An antibody Fv against HypC

Let's begin with the surface our antibody covers on HypC, a hydrogenase maturation factor from Rhizobium leguminosarum bv. viciae. It is a largely hydrophobic patch, made of the N-terminal segment, several strands with their loops, and part of a helix. Every structure and binding effect you will meet here is predicted; none is measured.

Here is the target: MCLAIPVQVKELLPDNMAKVTLDGVSKIVSTALVDDVKVGDYVVLHVGYALAKIDPEEAERTLALIRERAMGDAA

And here is the starting binder: VH: EVQLVQSGAEVKKPGSSVKVSCKASGGTSSHYYDSWVRQAPGQGLEWMGGIIPIPGTTNYAQKFQGRVTITADESTSTAYMELSSLRSEDTAVYYCAREDIKELSASIWGQGTLVTVSS VL: NFMLTQPHSVSESPGKTVTISCTRSSGISLIYYYYWYQQRPGSAPTTVIYRVDERASGVPDRFSGSIDSSSNSASLTISGLKTEDEADYYCQSYDIWEALSVFGGGTKLTVL

Backbone model:
């Protein structure tokens, strides 16, 4: 099973771009492939593109798994 | 079908730079990811970096940070990789590879460009 | 930041099945895709498997990709081995957040 990283849209920018955030770190990505992106949406990233929006509940479950794995690795 | 055609082989002296081109032909979307990979003689594949053409966002392997510059000219569907401060260990075949992000298709590879660095 | 380990070589008889492993070293990022490439001597690599388990166009269905999240590994499985499958095989892992990639060291497949 491949674990995709959900990131949250923080700001919409001109020319089909958006600022996304994960754990307080921000990046600018292209939204050209996804319709109707809004601030607060979760998206799946690939090589600097948002590929799809994902359900917020699913995104939060995935983030919880990622954080649990990272805490285990740090311990 | 998209094909990637790279510029021809080059012989360079240590301390110089080389710029390799990679031109796509055939039908392609404007949403793609180009990566550059090299292979020293008898060695494996080594990822150097990649670019999305709009807005020209690049990411480089740490080993090459500061020496490599990847650019794209979307109007000609051509990507470029420039490697500076060449050393003998930079002798390799340099490949470009393209993934069409809109179609989510497998990467296609250029034919490779041999760069030889010798005194 | 992470490494991919592949066996240096594998061999098996025609008609049999071989599995080539690709193990990622421990690291911070848990979000990654795996890719598999075939390279014959004197030729450019060609994509066999992309995005974990998708076959590239023209690749026979006897080639398959899989992952095992619990062991941070991916596998390329080739069933019904043919002598034409003799090649070097490379895995690549892509870190989605950092937008960075790494190749494995490659595996030479010999079909005896």
């Amino acid at each position: 099973m491949c674990l995709a990283i959900p990131v949250q849209v923080k700001e919409l920018l001109p020319d089909n771009m958006a600022k996304v955030t994960l754990d307080g770190v921000s990046k600018i990505v292209s939204t050209a492939l996804v319709d109707d992106v809004k601030v607060g949406d979760y998206v799946v990233l690939h090589v600097g593109y948002a590929l799809a929006k994902i359900d917020p509940e699913e995104a939060e479950r995935t983030l919880a798994l990622i954080r649990e794995r990272a805490m285990g690795d740090a311990a | 079908e998209v094909q990637l055609v790279q510029s021809g082989a080059e012989v360079k002296k240590p301390g110089s730079s080389v710029k390799v081109s990679c031109k796509a032909s055939g039908g392609t979307s404007s949403h793609y990811y180009d990566s550059w990979v090299r292979q020293a003689p008898g060695q494996g594949l080594e990822w150097m970096g990649g670019i999305i053409p709009i807005p020209g966002t690049t990411n480089y392997a740490q080993k090459f940070q500061g020496r490599v510059t990847i650019t794209a000219d979307e109007s000609t569907s051509t990507a470029y990789m420039e490697l500076s401060s060449l050393r003998s260990e930079d002798t390799a075949v340099y490949y470009c590879a393209r993934e069409d992000i809109k179609e989510l298709s497998a990467s296609i590879w250029g034919q490779g460009t041999l760069v030889t660095v010798s005194s | 930041n992470f490494m991919l380990t592949q066996p240096h070589s594998v061999s098996e008889s025609p008609g049999k099945t071989v599995t080539i492993s690709c193990t990622r070293s421990s690291g911070i990022s848990l979000i990654y895709y795996y890719y598999w490439y075939q390279q014959r001597p004197g030729s450019a690599p060609t994509t066999v498997i992309y995005r974990v388990d998708e076959r590239a166009s023209g690749v026979p269905d006897r080639f398959s990709g899989s992952i095992d999240s619990s062991s941070n590994s991916a596998s390329l499985t080739i069933s019904g081995l043919k002598t034409e499958d003799e090649a070097d095989y490379y895995c690549q892992s892509y870190d989605i957040w950092e937008a960075l990639s790494v190749f494995g060291g490659g595996t030479k497949l010999t079909v005896l």

H: and L: mark the binder's heavy and light chains, each numbered sequentially, and unprefixed residues are the target's. At the outset, the heavy chain gathers around L33, V47 and Y49, while the light chain covers the N-terminus and neighboring strands. Each round makes one or more swaps in the best design so far, which we call the reference.

Round 1. The H:Y32F/H:K102F/L:Y33G variant is predicted to bind about as well as the reference. H:F32 loses a backbone hydrogen bond to Y49, H:F102 trades L33 for V44 and A52, and L:G33, lacking the ring that lay against C2 and H46, only grazes L3. The binder shifts and the heavy chain gains contacts with H46, which may offset those losses. We keep the starting design.

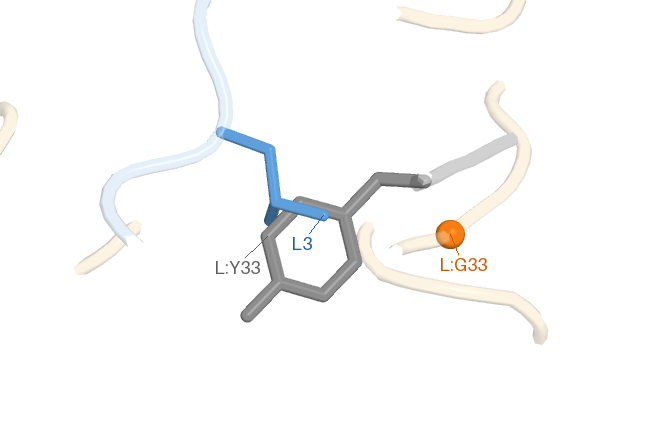
L:Y33G near L3, with the old binder laid onto the new pose; in close-ups, old side chains are gray, new ones orange and target residues blue. Only one of the repeated predictions is pictured each time, with dashes for its possible hydrogen bonds; the description keeps to bonds found in a majority of the models.

Round 2. Next comes L:I31L, predicted to match the reference. In CDR-L1, isoleucine rests against L3, I5 and I66, whereas leucine merely brushes I5. The pose moves, and added heavy-chain packing on H46 and Y49 perhaps compensates. The reference stays.

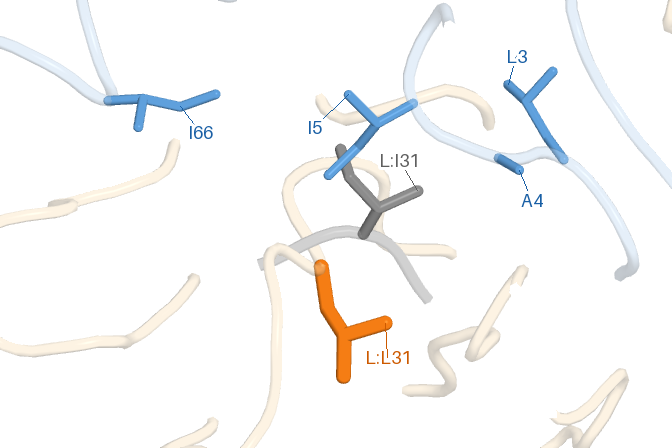
L:I31L with L3, A4, I5 and I66.

Round 3. For L:I96D, the computed verdict is beneficial. This CDR-L3 position gives up hydrophobic contact with I5 and L45, and the aspartate lies against H46 and hydrogen-bonds to it. A carboxylate is a natural partner for histidine, which plausibly explains the gain, although the shifted pose also brings L:W97 onto V20 and L:A99 onto V47. This becomes our reference.

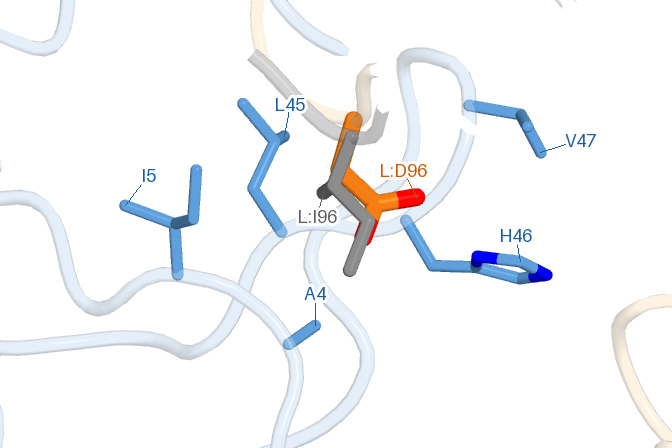
L:I96D with A4, I5, L45, H46 and V47.

Round 4. L:Y32F is predicted to leave complex formation about where it was. The CDR-L1 tyrosine only skims C2 and L3, and phenylalanine skims C2, so the hydroxyl seems to contribute little. Elsewhere, L:E98 gains a salt bridge to K27 while L:I31 lets go of I66. We leave the swap behind.

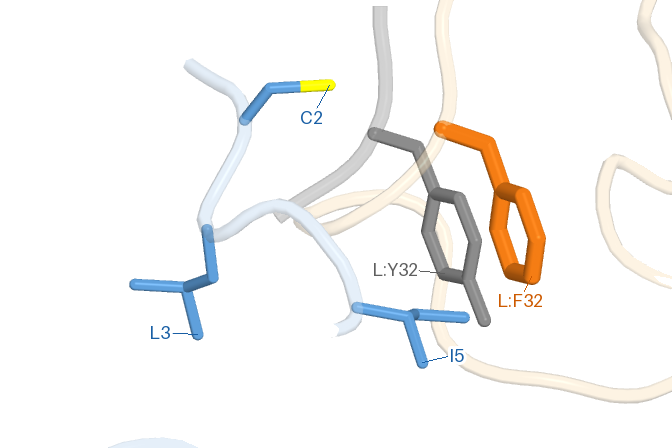
L:Y32F beside C2, L3 and I5.

Round 5. The L:E98W variant is expected to keep roughly the same affinity. Glutamate at this CDR-L3 position hardly reaches K27, and tryptophan makes only glancing contact with V25 and K27. A large ring presumably earns little unless it is buried. The reference is unchanged.

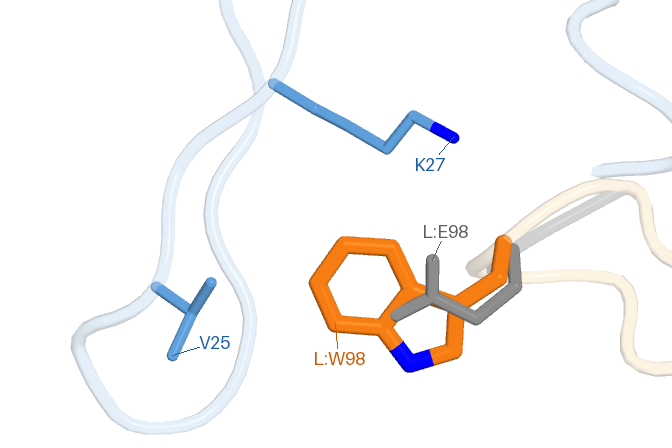
L:E98W beside V25 and K27.

Round 6. The L:Y94Q variant is predicted to bind far less avidly than the reference. The CDR-L3 tyrosine lies against H46 and V47, and its broad ring may support that region in a way a flexible amide cannot. With glutamine, the binder cannot be placed reliably, so we have no new contacts to test that idea against. Tyrosine stays.

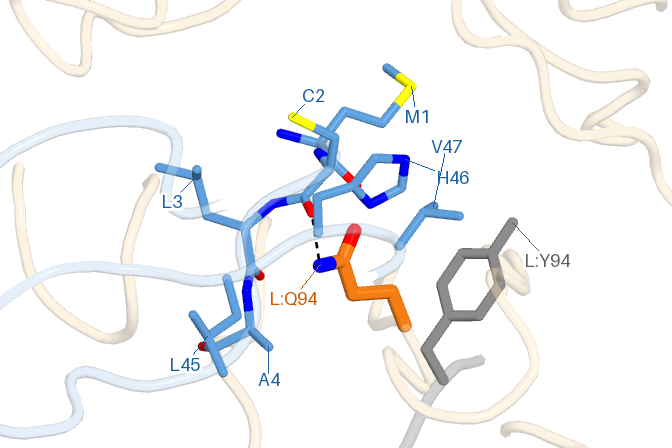
L:Y94Q with M1 through A4 and L45 through V47.

Round 7. Taken together, L:I28W/L:Y32L/L:V52M is predicted to stand level with the reference. L:W28 keeps R69 but loses L65. L:L32 now packs along C2 through I5, and L:M52 in CDR-L2 reaches M1 as well as C2. Meanwhile L:I31 leaves I66 and L:Y33 leaves C2, so the packing seems mostly redistributed. None of these swaps goes forward.

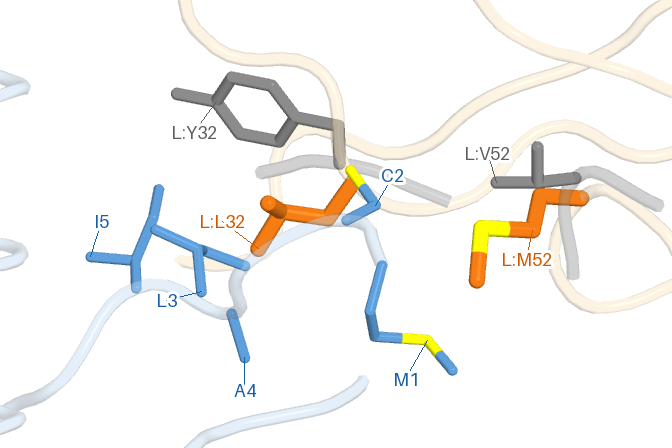
L:Y32L/L:V52M with M1 through I5.

Round 8. The computed effect of L:I28M is inconsequential. Methionine in CDR-L1 meets the same helix residues as isoleucine, L65 and R69, suggesting that either hydrophobic side chain can serve. We retain isoleucine.

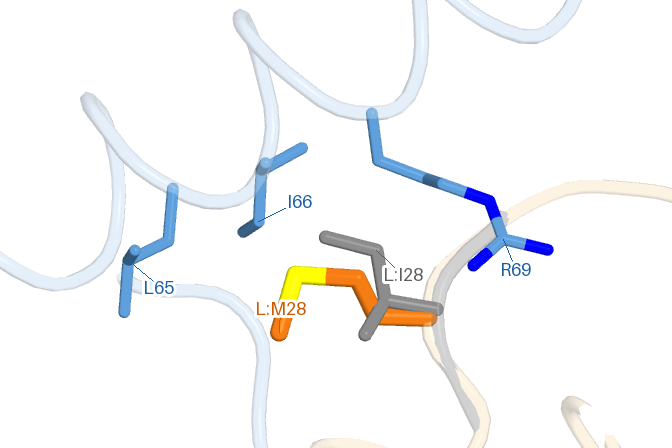
L:I28M with L65, I66 and R69.

Round 9. H:I52T is expected to favor complex formation, though only slightly. Both side chains sit against Y49 from CDR-H2, but the hydrogen bonds around them change. Y49 gains bonds with H:H31 and the backbone of H:I54, and loses one with the backbone of H:Y32. That rearrangement may supply the small advantage, and we carry the threonine forward.

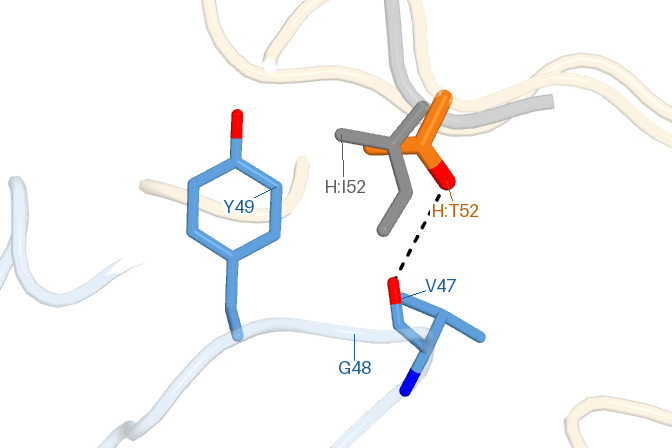
H:I52T with V47, G48 and Y49.

Round 10. The H:I101V/L:V52Y/L:D96Y variant is predicted to lose affinity. In CDR-H3, valine preserves the contacts with L33, V47 and Y49, while L:Y52 firms up a faint contact with C2. L:Y96, however, moves to A4, abandoning L45 and the hydrogen bond to H46, and L:Y94 comes off V47. Given round 3, we might suspect the missing aspartate, but three simultaneous swaps cannot settle that. The reference holds.

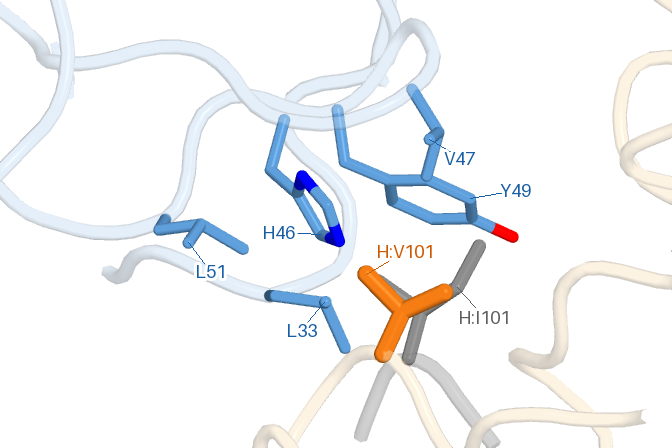
H:I101V with L33, H46, V47, Y49 and L51.

Round 11. The H:Y33R/H:T52I/H:P55L variant is predicted to bind more avidly than the reference. Arginine in CDR-H1 leans on V47, as tyrosine did. The restored H:I52 touches V47 as well as Y49, and H:L55 leaves proline's partner, M17, for S30 and Y49. Fuller hydrophobic cover here may outweigh the lost hydrogen bonds from H:I54 to Y49 and H:E99 to H46. We cannot credit any single swap, and all three enter the new reference.

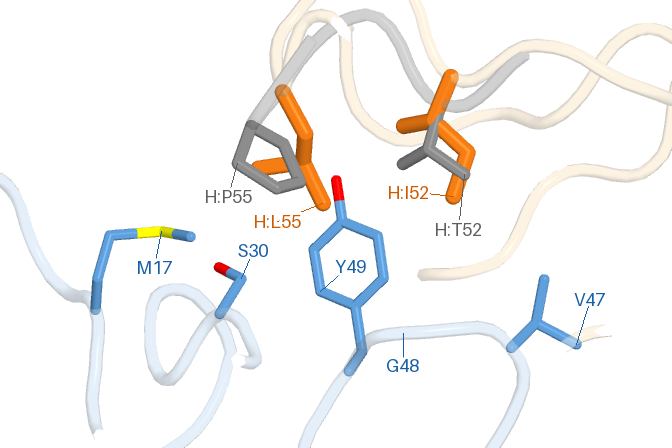
H:P55L/H:T52I with M17, S30, V47, G48 and Y49.

Round 12. Set against that reference, L:L30F/L:I31L/L:Y32F is a predicted tie. L:F30 and L:L31 preserve the backbone-to-backbone hydrogen bonds with L3 and A4, respectively. L:L31 loses packing on A4, while L:F32 settles against I5, where tyrosine only grazed C2. Main-chain pairing may help this loop tolerate different hydrophobic side chains. We adopt none of them.

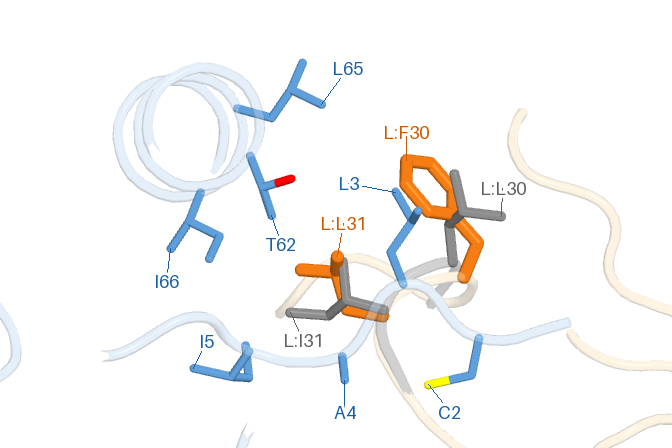
L:I31L/L:L30F with C2 through I5, T62, L65 and I66.

Round 13. For L:L30F alone, the computed verdict is neutral. Phenylalanine now turns to L65, giving up both the packing and the backbone bond with L3. The backbone of L:Y32 pairs with L3 instead, which may make up the difference. We keep leucine.

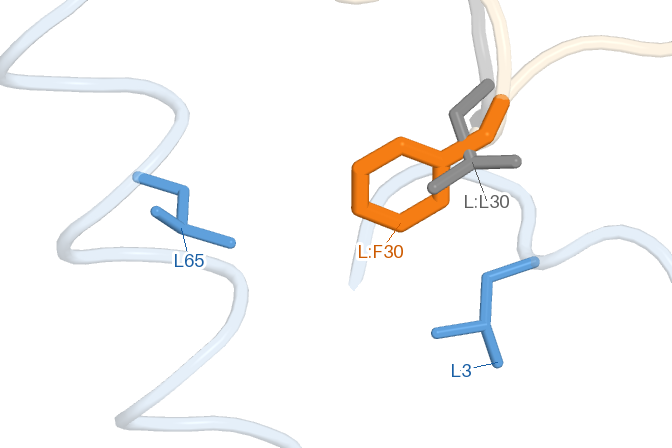
L:L30F with L3 and L65.

Round 14. L:G27Q is predicted to disfavor complex formation. The backbone of this CDR-L1 glycine hydrogen-bonds to D73 on the helix, whereas glutamine packs against R69 and hydrogen-bonds there. But notice the neighbors: L:I28 loses L65, and L:L30 exchanges its hold on L3 for A4, T62 and I66. The rearranged loop seems to cost more than the new bonds return, so glycine stays.

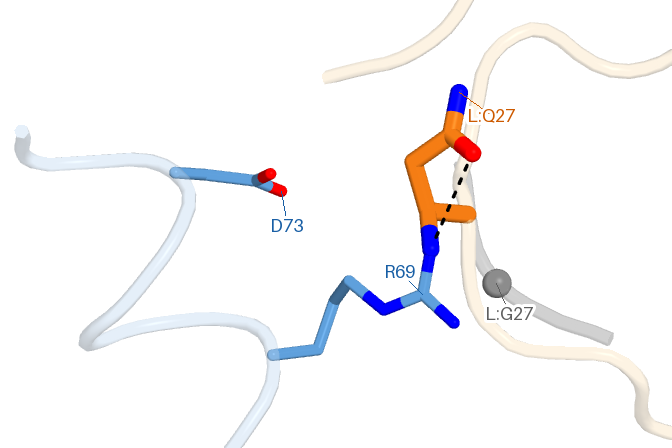
L:G27Q with R69 and D73, the old binder laid onto the new pose.

Round 15. The L:G27V variant is expected to lose a little affinity. Valine rests on R69 and D73, but the backbone bond to D73 disappears and L:I28 comes away from L65, I66 and R69. New packing elsewhere, including L:L30 on I66, may soften the loss. We set this swap aside.

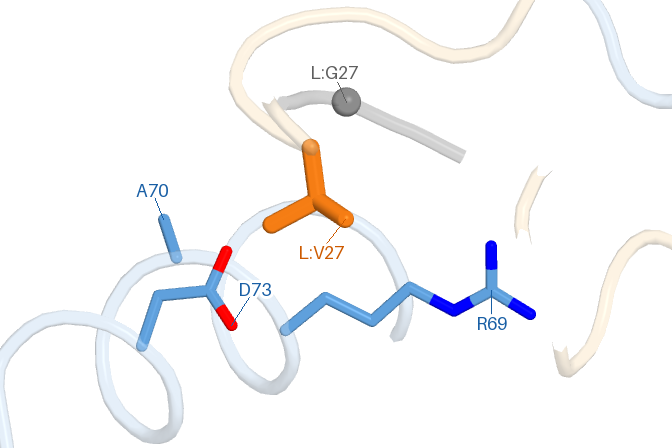
L:G27V with R69, A70 and D73.

Round 16. The L:G27D variant is predicted to bind less avidly than the reference. Aspartate forms a salt bridge with R69, yet brings its negative charge close to D73, glycine's former hydrogen-bond partner. L:I28 again loses its helix contacts. All three replacements forfeit the D73 bond and disturb L:I28, suggesting that the loop sits best here without a side chain. The reference stands.

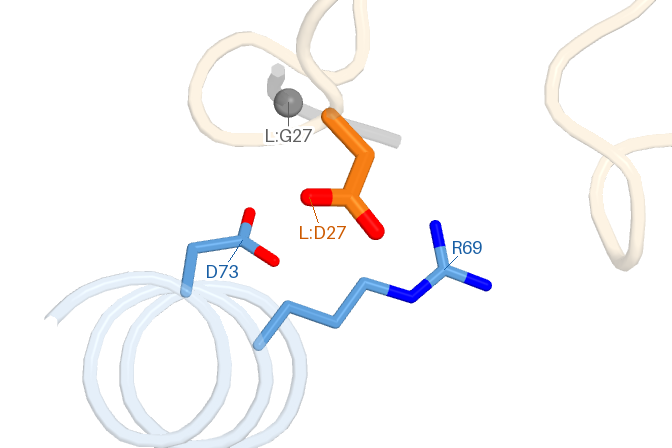
L:G27D with R69 and D73.

So our best design is the one from round 11, predicted to bind far better than the start. It carries H:Y33R/H:P55L/L:I96D, with H:I52 back as it began.

Here is its sequence: VH: EVQLVQSGAEVKKPGSSVKVSCKASGGTSSHYRDSWVRQAPGQGLEWMGGIIPILGTTNYAQKFQGRVTITADESTSTAYMELSSLRSEDTAVYYCAREDIKELSASIWGQGTLVTVSS VL: NFMLTQPHSVSESPGKTVTISCTRSSGISLIYYYYWYQQRPGSAPTTVIYRVDERASGVPDRFSGSIDSSSNSASLTISGLKTEDEADYYCQSYDDWEALSVFGGGTKLTVL

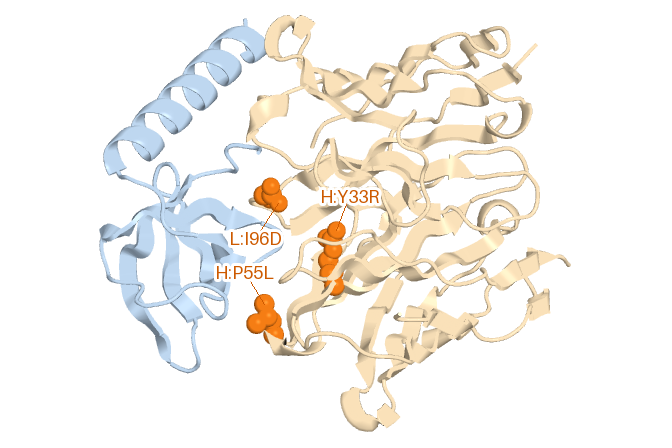
The whole final complex, with the target pale blue, the binder pale orange and side chains that differ from the start as orange spheres.

What, then, does HypC want from a binder? Around H46 and V47, the predictions favor a small hydrogen-bond acceptor, L:D96, beside an aromatic ring, L:Y94. Around V47 and Y49, they favor hydrophobic cover from H:I52, H:L55 and H:I101, accompanied by H:R33, though the individual shares are unresolved. L:W97 spreads across the strands from V7 to L45 and looks important, but no round tests it.

Along the N-terminus and helix, the predictions favor keeping L:G27, followed by hydrophobic residues such as L:I28, L:L30 and L:I31, where similar side chains are tolerated. Extra bulk at L:E98 brings no predicted benefit. What they advise against is trading the ring of L:Y94 for glutamine, or giving L:G27 a side chain, even one that makes attractive contacts of its own.